The target is a YheU family protein from Ferrimonas: MLIDYATLKSTLDPDTLNNLCREFLIRQIGDEGFDHTDSAGLADGITKVQLALARGELVVEYSEAEESVAIRRREELVSLDQNGSCPV

The starting design is an 83-residue minibinder: SSEEEEERRKFVKALAKLLPYIENWDNYSKSERRFYIRMFKAAFRRYAEPAAEVGVSDDDLDRDPKRVFKRLRRYVEEYKASQ

A model of the two together, with the target as the first chain:
């Protein structure tokens, strides 16, 4: 189930939203990403994730199995769009 | 006050984005319903003062979510009519 980013931004506490972005960024970099990403680089990356979410390049998906939300790349959801629930 | 009106405006904005999703309430799975209940609870926590003005609580959502949604939709409609 896809969740509109503007809805999440208006509803969730900002710290919760930032943690979601940080988790996505860490997964994209991998386990050793901290070796080349300092705290300033991480903050810049979080800002870029938020911009990509605002542009629709990244989306938020709710997982029923995990009962949690995660950020996904829009192009990774092509097969999920076959449910007919995604406006893209 | 100006701060109170701004918080009320933000609450109404959040509700206006959430409420269209619950139009599909009867078709949601149990897990999807829990997700939206958590979203409304997060909004009540973030915008506590206007949520108190409506008279809605987390417990009300757990007991009778459709009644809460009806009250929230009415609140949004009344706010917009007063602008």

The site includes the target's N-terminal stretch, from M1 through a short helix carrying T7, S10 and T11, and a neighboring patch made of Y62, V69 and the acidic E64 and E67. The binder's first helix lies along the target's short helix, while its second reaches both regions. All structures here, and all verdicts on binding, are computed rather than measured. Each design edits the template, meaning the best binder so far.

Under L18Y+Y47W, predicted binding is much worse. In the template, binder L18 rests against target T7, and Y47, in a loop, hydrogen-bonds to the backbone of target S10. The variant has no reliable pose. Added bulk or tryptophan's missing hydroxyl could be responsible, but the two edits can't be separated.

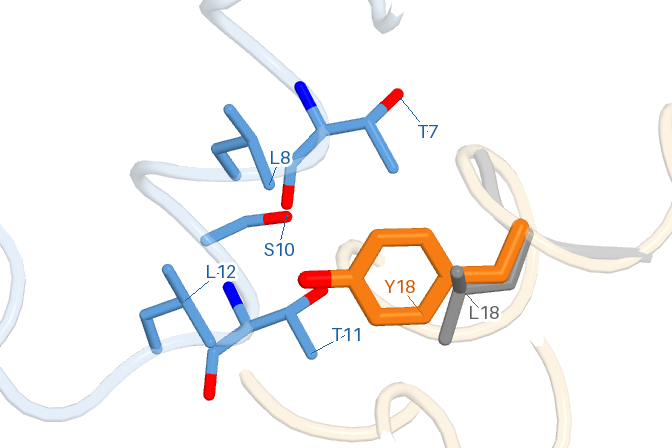
L18Y overlaid on the template's pose near target T7, L8 and T11, with the old side chain gray, the new one orange and target residues blue. The close-ups each come from a single predicted structure, whose polar contacts are dashed; the text follows the consensus of the predictions, so the two can differ.

Computationally, the binder carrying L18F compares very unfavorably with the template. This edit alone is enough to leave the pose uncertain, suggesting that a rigid ring fits beside target T7 less well than leucine does.

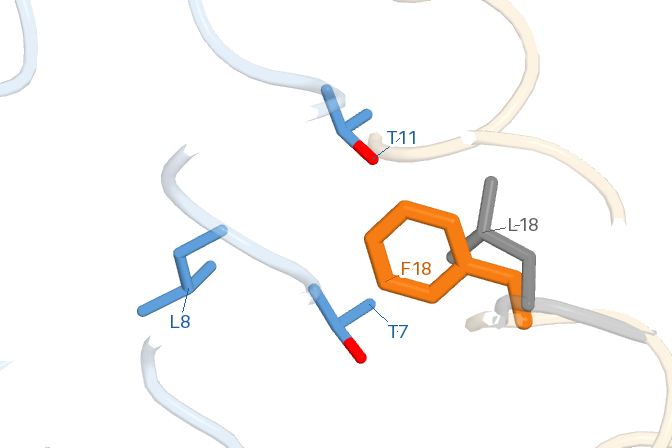
L18F overlaid on the template's pose, with target T7, L8 and T11.

For E32R, predicted affinity goes up. Binder E32, in the second helix, lies against target M1 and E64, putting like charges close together. Arginine keeps those contacts and replaces the likely repulsion with a salt bridge. Binder R38 loses its hydrogen bond to the backbone of target E67, but L18 now reaches target T11, and binder Y21 and S31 bond to the backbones of target D4 and E64, respectively. This design becomes the template.

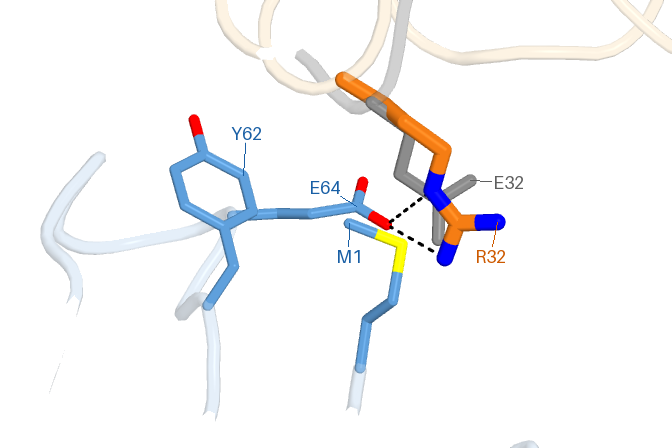
E32R with target M1, Y62 and E64.

Next comes Y21F+A43S, which hurts predicted binding. Binder Y21, in the first helix, loses its bond to target D4 along with its hydroxyl, and the remaining ring only grazes target T7. Position 43 just brushes target T11 as either alanine or serine, and binder F35 slips off target V69. The hydroxyl is the likelier cause, though it isn't tested alone.

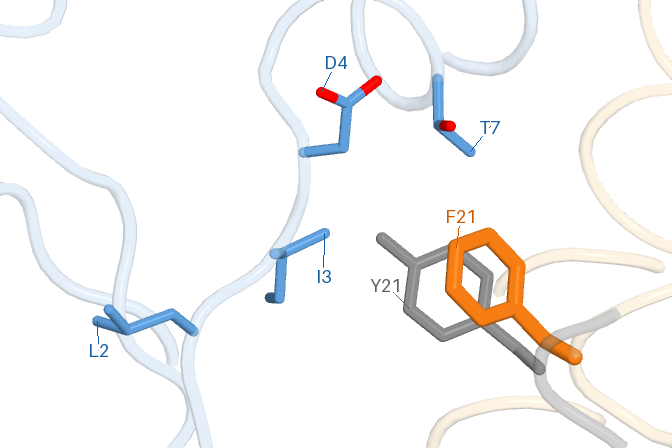
Y21F with target L2, I3, D4 and T7.

Swapping in S31N+R32H is expected to leave a far weaker binder. Binder S31, early in the second helix, hydrogen-bonds to target Y62 and the backbone of E64. Asparagine may be too large for that niche, and histidine, shorter than arginine and mostly neutral, is a poor salt-bridge partner for target E64. No dependable pose emerges to check either idea.

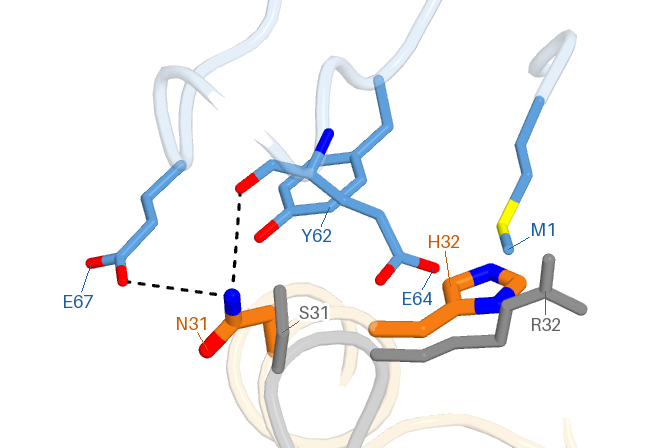
S31N+R32H with target M1, Y62, E64 and E67.

The K17Y+R32W change badly hurts modelled binding. Binder K17 lies across target A6 and T7, and R32 pairs with target E64. Both flexible, positive side chains become bulky aromatics, which rules out the salt bridge, and the binder can't be placed with confidence.

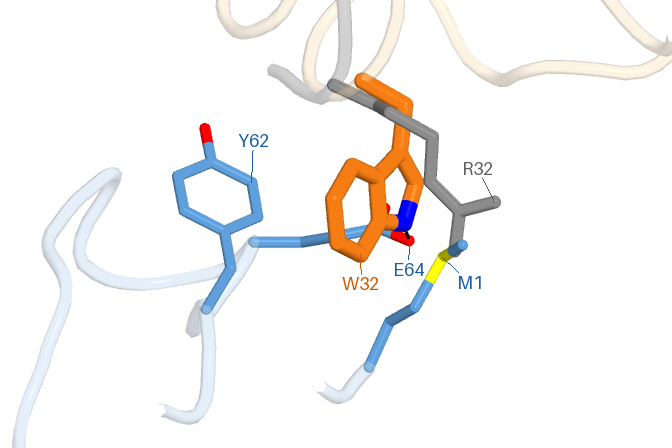
R32W with target M1, Y62 and E64.

Under K17H+A43H, predicted binding falls sharply. One imidazole ring replaces the lysine over target A6 and T7, and another replaces a small alanine close to target T11. Crowding is plausible, but with no trustworthy pose the cause stays open.

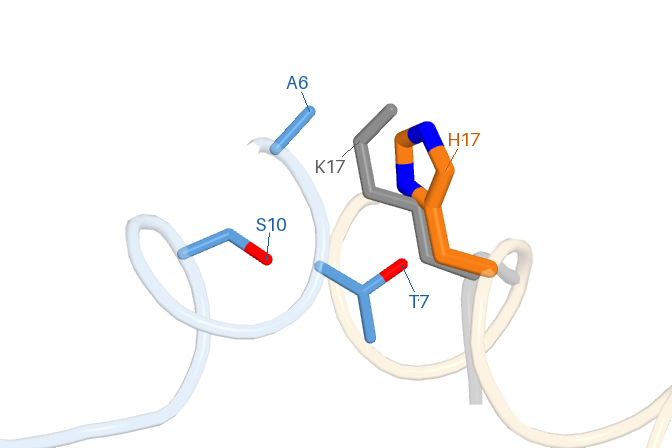
K17H overlaid on the template's pose, with target A6, T7 and S10.

In the calculations, S29A compares unfavorably with the template. Binder S29, in the loop before the second helix, hydrogen-bonds to target E64, which alanine's methyl group can't do. Nearby S31 also loses its hold on target E64 and a hydrogen bond to target Y62, so the S29 hydroxyl probably helps position this whole corner.

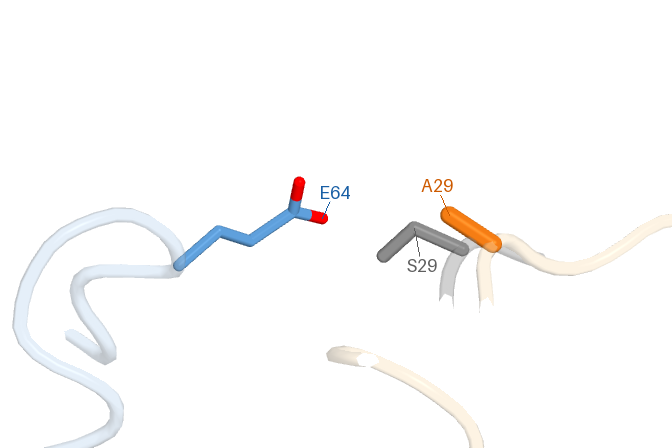
S29A with target E64.

For S31R+R46S, predicted affinity is far lower. A long arginine takes the compact serine's place beside target Y62 and E64. Meanwhile the binder gives up R46, which hydrogen-bonds to the backbone of target K9, S10 and L12, a span serine is unlikely to cover. The pose is unresolved, and either edit could be to blame.

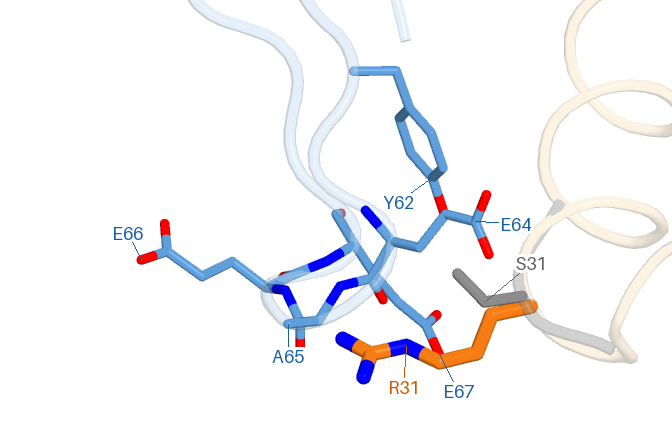
S31R overlaid on the template's pose, with target Y62, E64 and E67.

Evaluating K13T+K17N shows that it helps predicted binding. In the first helix, binder K13 has no lasting target contact, while threonine lightly touches target S10. At binder position 17, asparagine gives up lysine's contact with target A6, stays against T7 and adds a hydrogen bond to S10. A short amide seems well suited to this hydroxyl-rich surface, although the edits aren't tested separately. Both join the template.

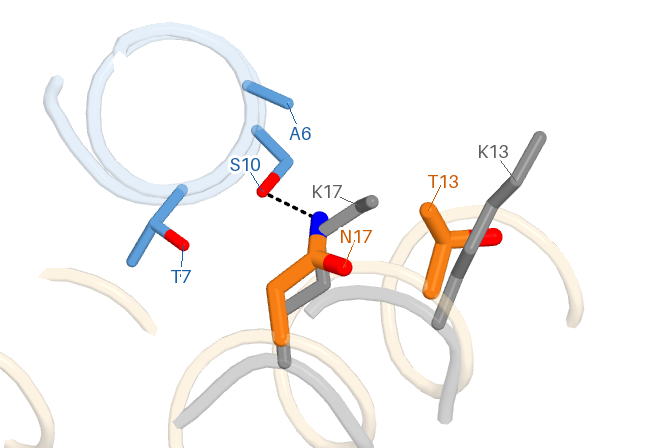
K13T+K17N with target A6, T7 and S10.

Swapping in F35I+R38E should, by the model, greatly weaken the binder. Binder F35 sits in the second helix against target M1, I3, Y62 and V69. Isoleucine reaches only M1 and Y62, though binder M39 picks up target I3. Binder R38 was just skimming target Y62, and glutamate makes no stable contact while adding negative charge near an acidic patch. Binder S31 loses some of its grip, and the R32 salt bridge disappears. Poorer hydrophobic filling and the charge reversal may both contribute.

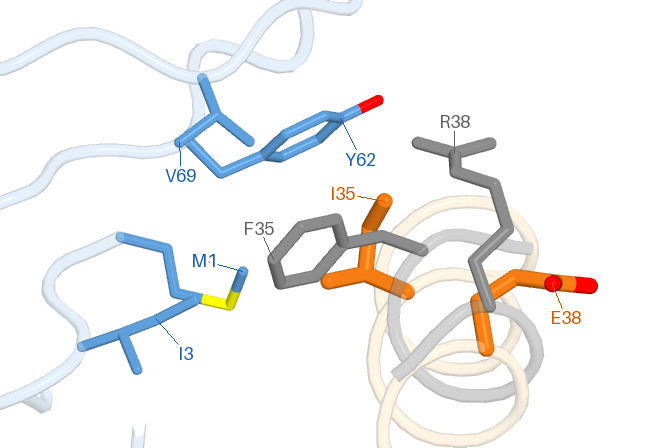
F35I+R38E with target M1, I3, Y62 and V69.

The R32E+K70R change hurts computed binding. Glutamate at binder position 32 touches target M1 and Y62, but trades the salt bridge for a like charge beside target E64. Position 70, in the fifth helix, has no steady target contact either way. Together with the earlier E32R result, this points to charge at position 32.

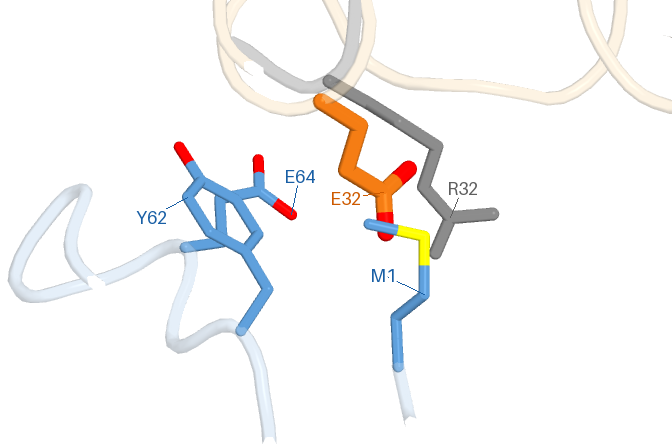
R32E with target M1, Y62 and E64.

Under A14G+R32M, binding is predicted to be much poorer, and no convincing pose remains. Glycine removes the methyl group that binder A14 sets against target S10 and may loosen the first helix. Methionine keeps much of arginine's length but has no charge to offer target E64.

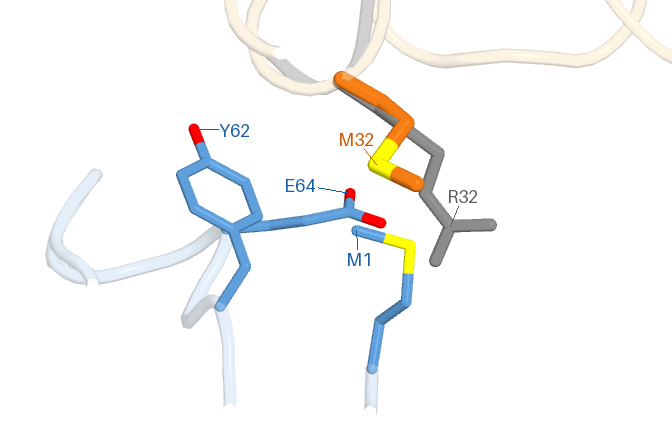
R32M overlaid on the template's pose, with target M1, Y62 and E64.

Computationally, N17T+L18W falls far short of the template. Binder T17 still meets target T7 but lacks the hydrogen bond to S10. Tryptophan at 18 lies against target T7 and L8 and even hydrogen-bonds to T11. However, binder A14 loses target S10, and Y21 loses target D4 and T7. The large ring may make its own contacts at its neighbors' expense.

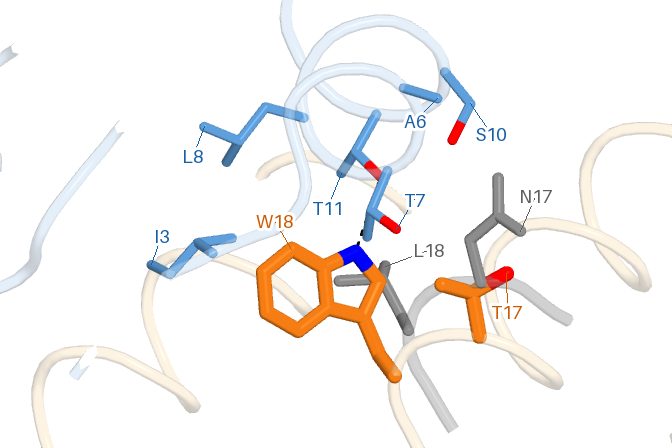
N17T+L18W with target T7, L8, S10 and T11.

For Y36L+V54A, predicted affinity rises. Leucine at binder position 36 keeps tyrosine's contact with target M1, while position 54, in the third helix, makes no regular target contact before or after. Binder N17 gains hydrogen bonds with target A6 and T7, and M39 loses target L8. The binder may settle slightly differently, but the contacts don't reveal which edit matters. Both are carried into the template.

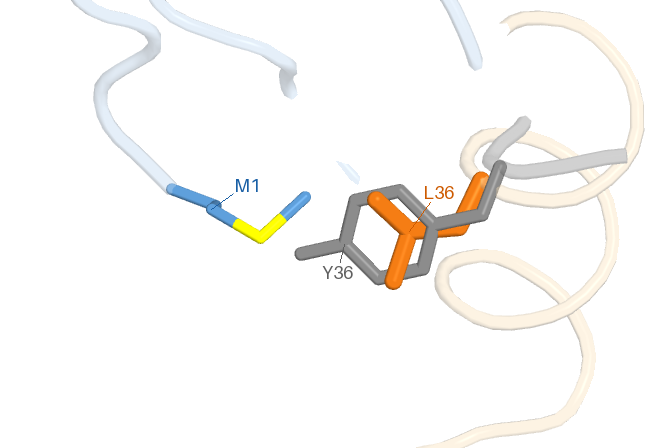
Y36L with target M1.

Next is L18D+M39H, which severely hurts predicted binding. Binder L18 covers target T7 and T11, and M39 lies against target T11 and L12. A charged aspartate and a polar histidine probably suit these nonpolar contacts poorly, though the pose is too uncertain to say more.

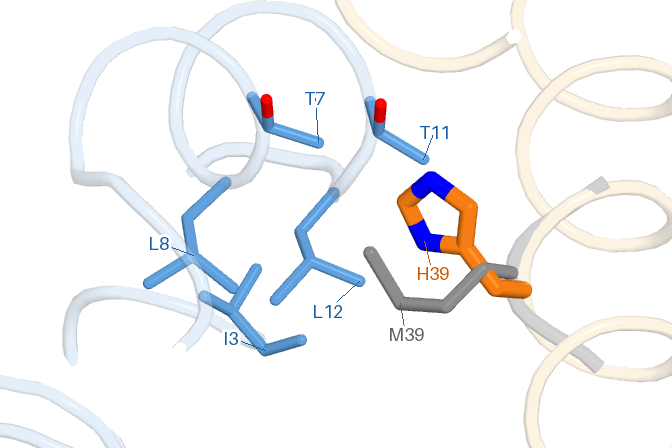
M39H overlaid on the template's pose, with target L8, T11 and L12.

Swapping in R34Y+L36A is expected to give a weaker binder. Binder R34 forms a salt bridge with target E67, whereas tyrosine makes only glancing contact with target Y62 and E67. Alanine at 36 no longer holds onto target M1. Binder S31 gains close contact with target E64 as R32 loses it. Each edit removes an interaction, so both may share the cost.

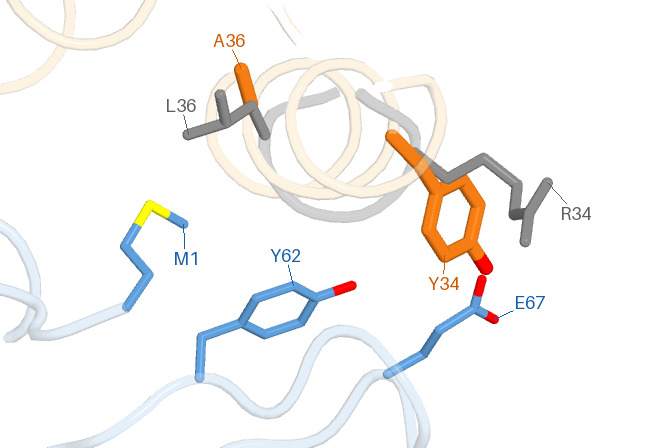
R34Y+L36A with target M1, Y62 and E67.

The best design overall carries K13T+K17N+E32R+Y36L+V54A. It has a confidently modelled interface and is predicted to bind far better than the start: SSEEEEERRKFVTALANLLPYIENWDNYSKSRRRFLIRMFKAAFRRYAEPAAEAGVSDDDLDRDPKRVFKRLRRYVEEYKASQ

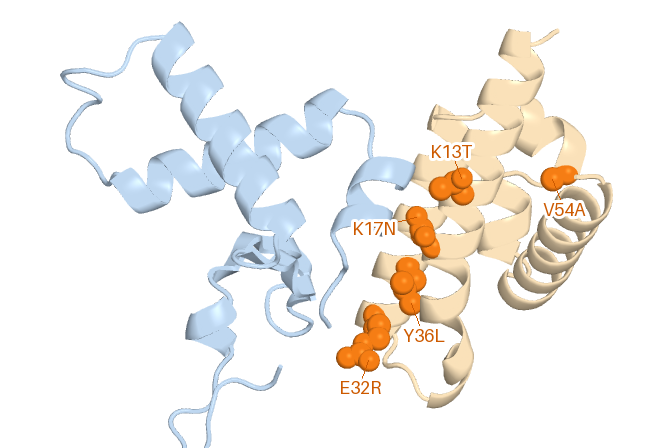
The final complex, with the target pale blue, the binder pale orange and side chains that differ from the start as orange spheres.

So what does this target want? At its acidic patch, the predictions favor positive charge and small hydrogen-bond donors: binder R32 and R34 facing target E64 and E67, with serines at 29 and 31. Over target M1, I3, Y62 and V69, they favor a broad aromatic at binder position 35, flanked by leucine at 36. Along the target's short helix, they favor the binder's compact A14 and N17 and nonpolar L18 and M39, with Y21 bonding to target D4 and R46 and Y47 holding the backbone around target S10.

They disfavor an acid at binder position 32, an aromatic ring at 18 and the loss of the hydroxyl at 29. These preferences, from single edits, have the clearest support. Paired edits also argue, less firmly, against enlarging S31, putting rings at 17, shrinking F35 or making the contacts at 18 and 39 polar.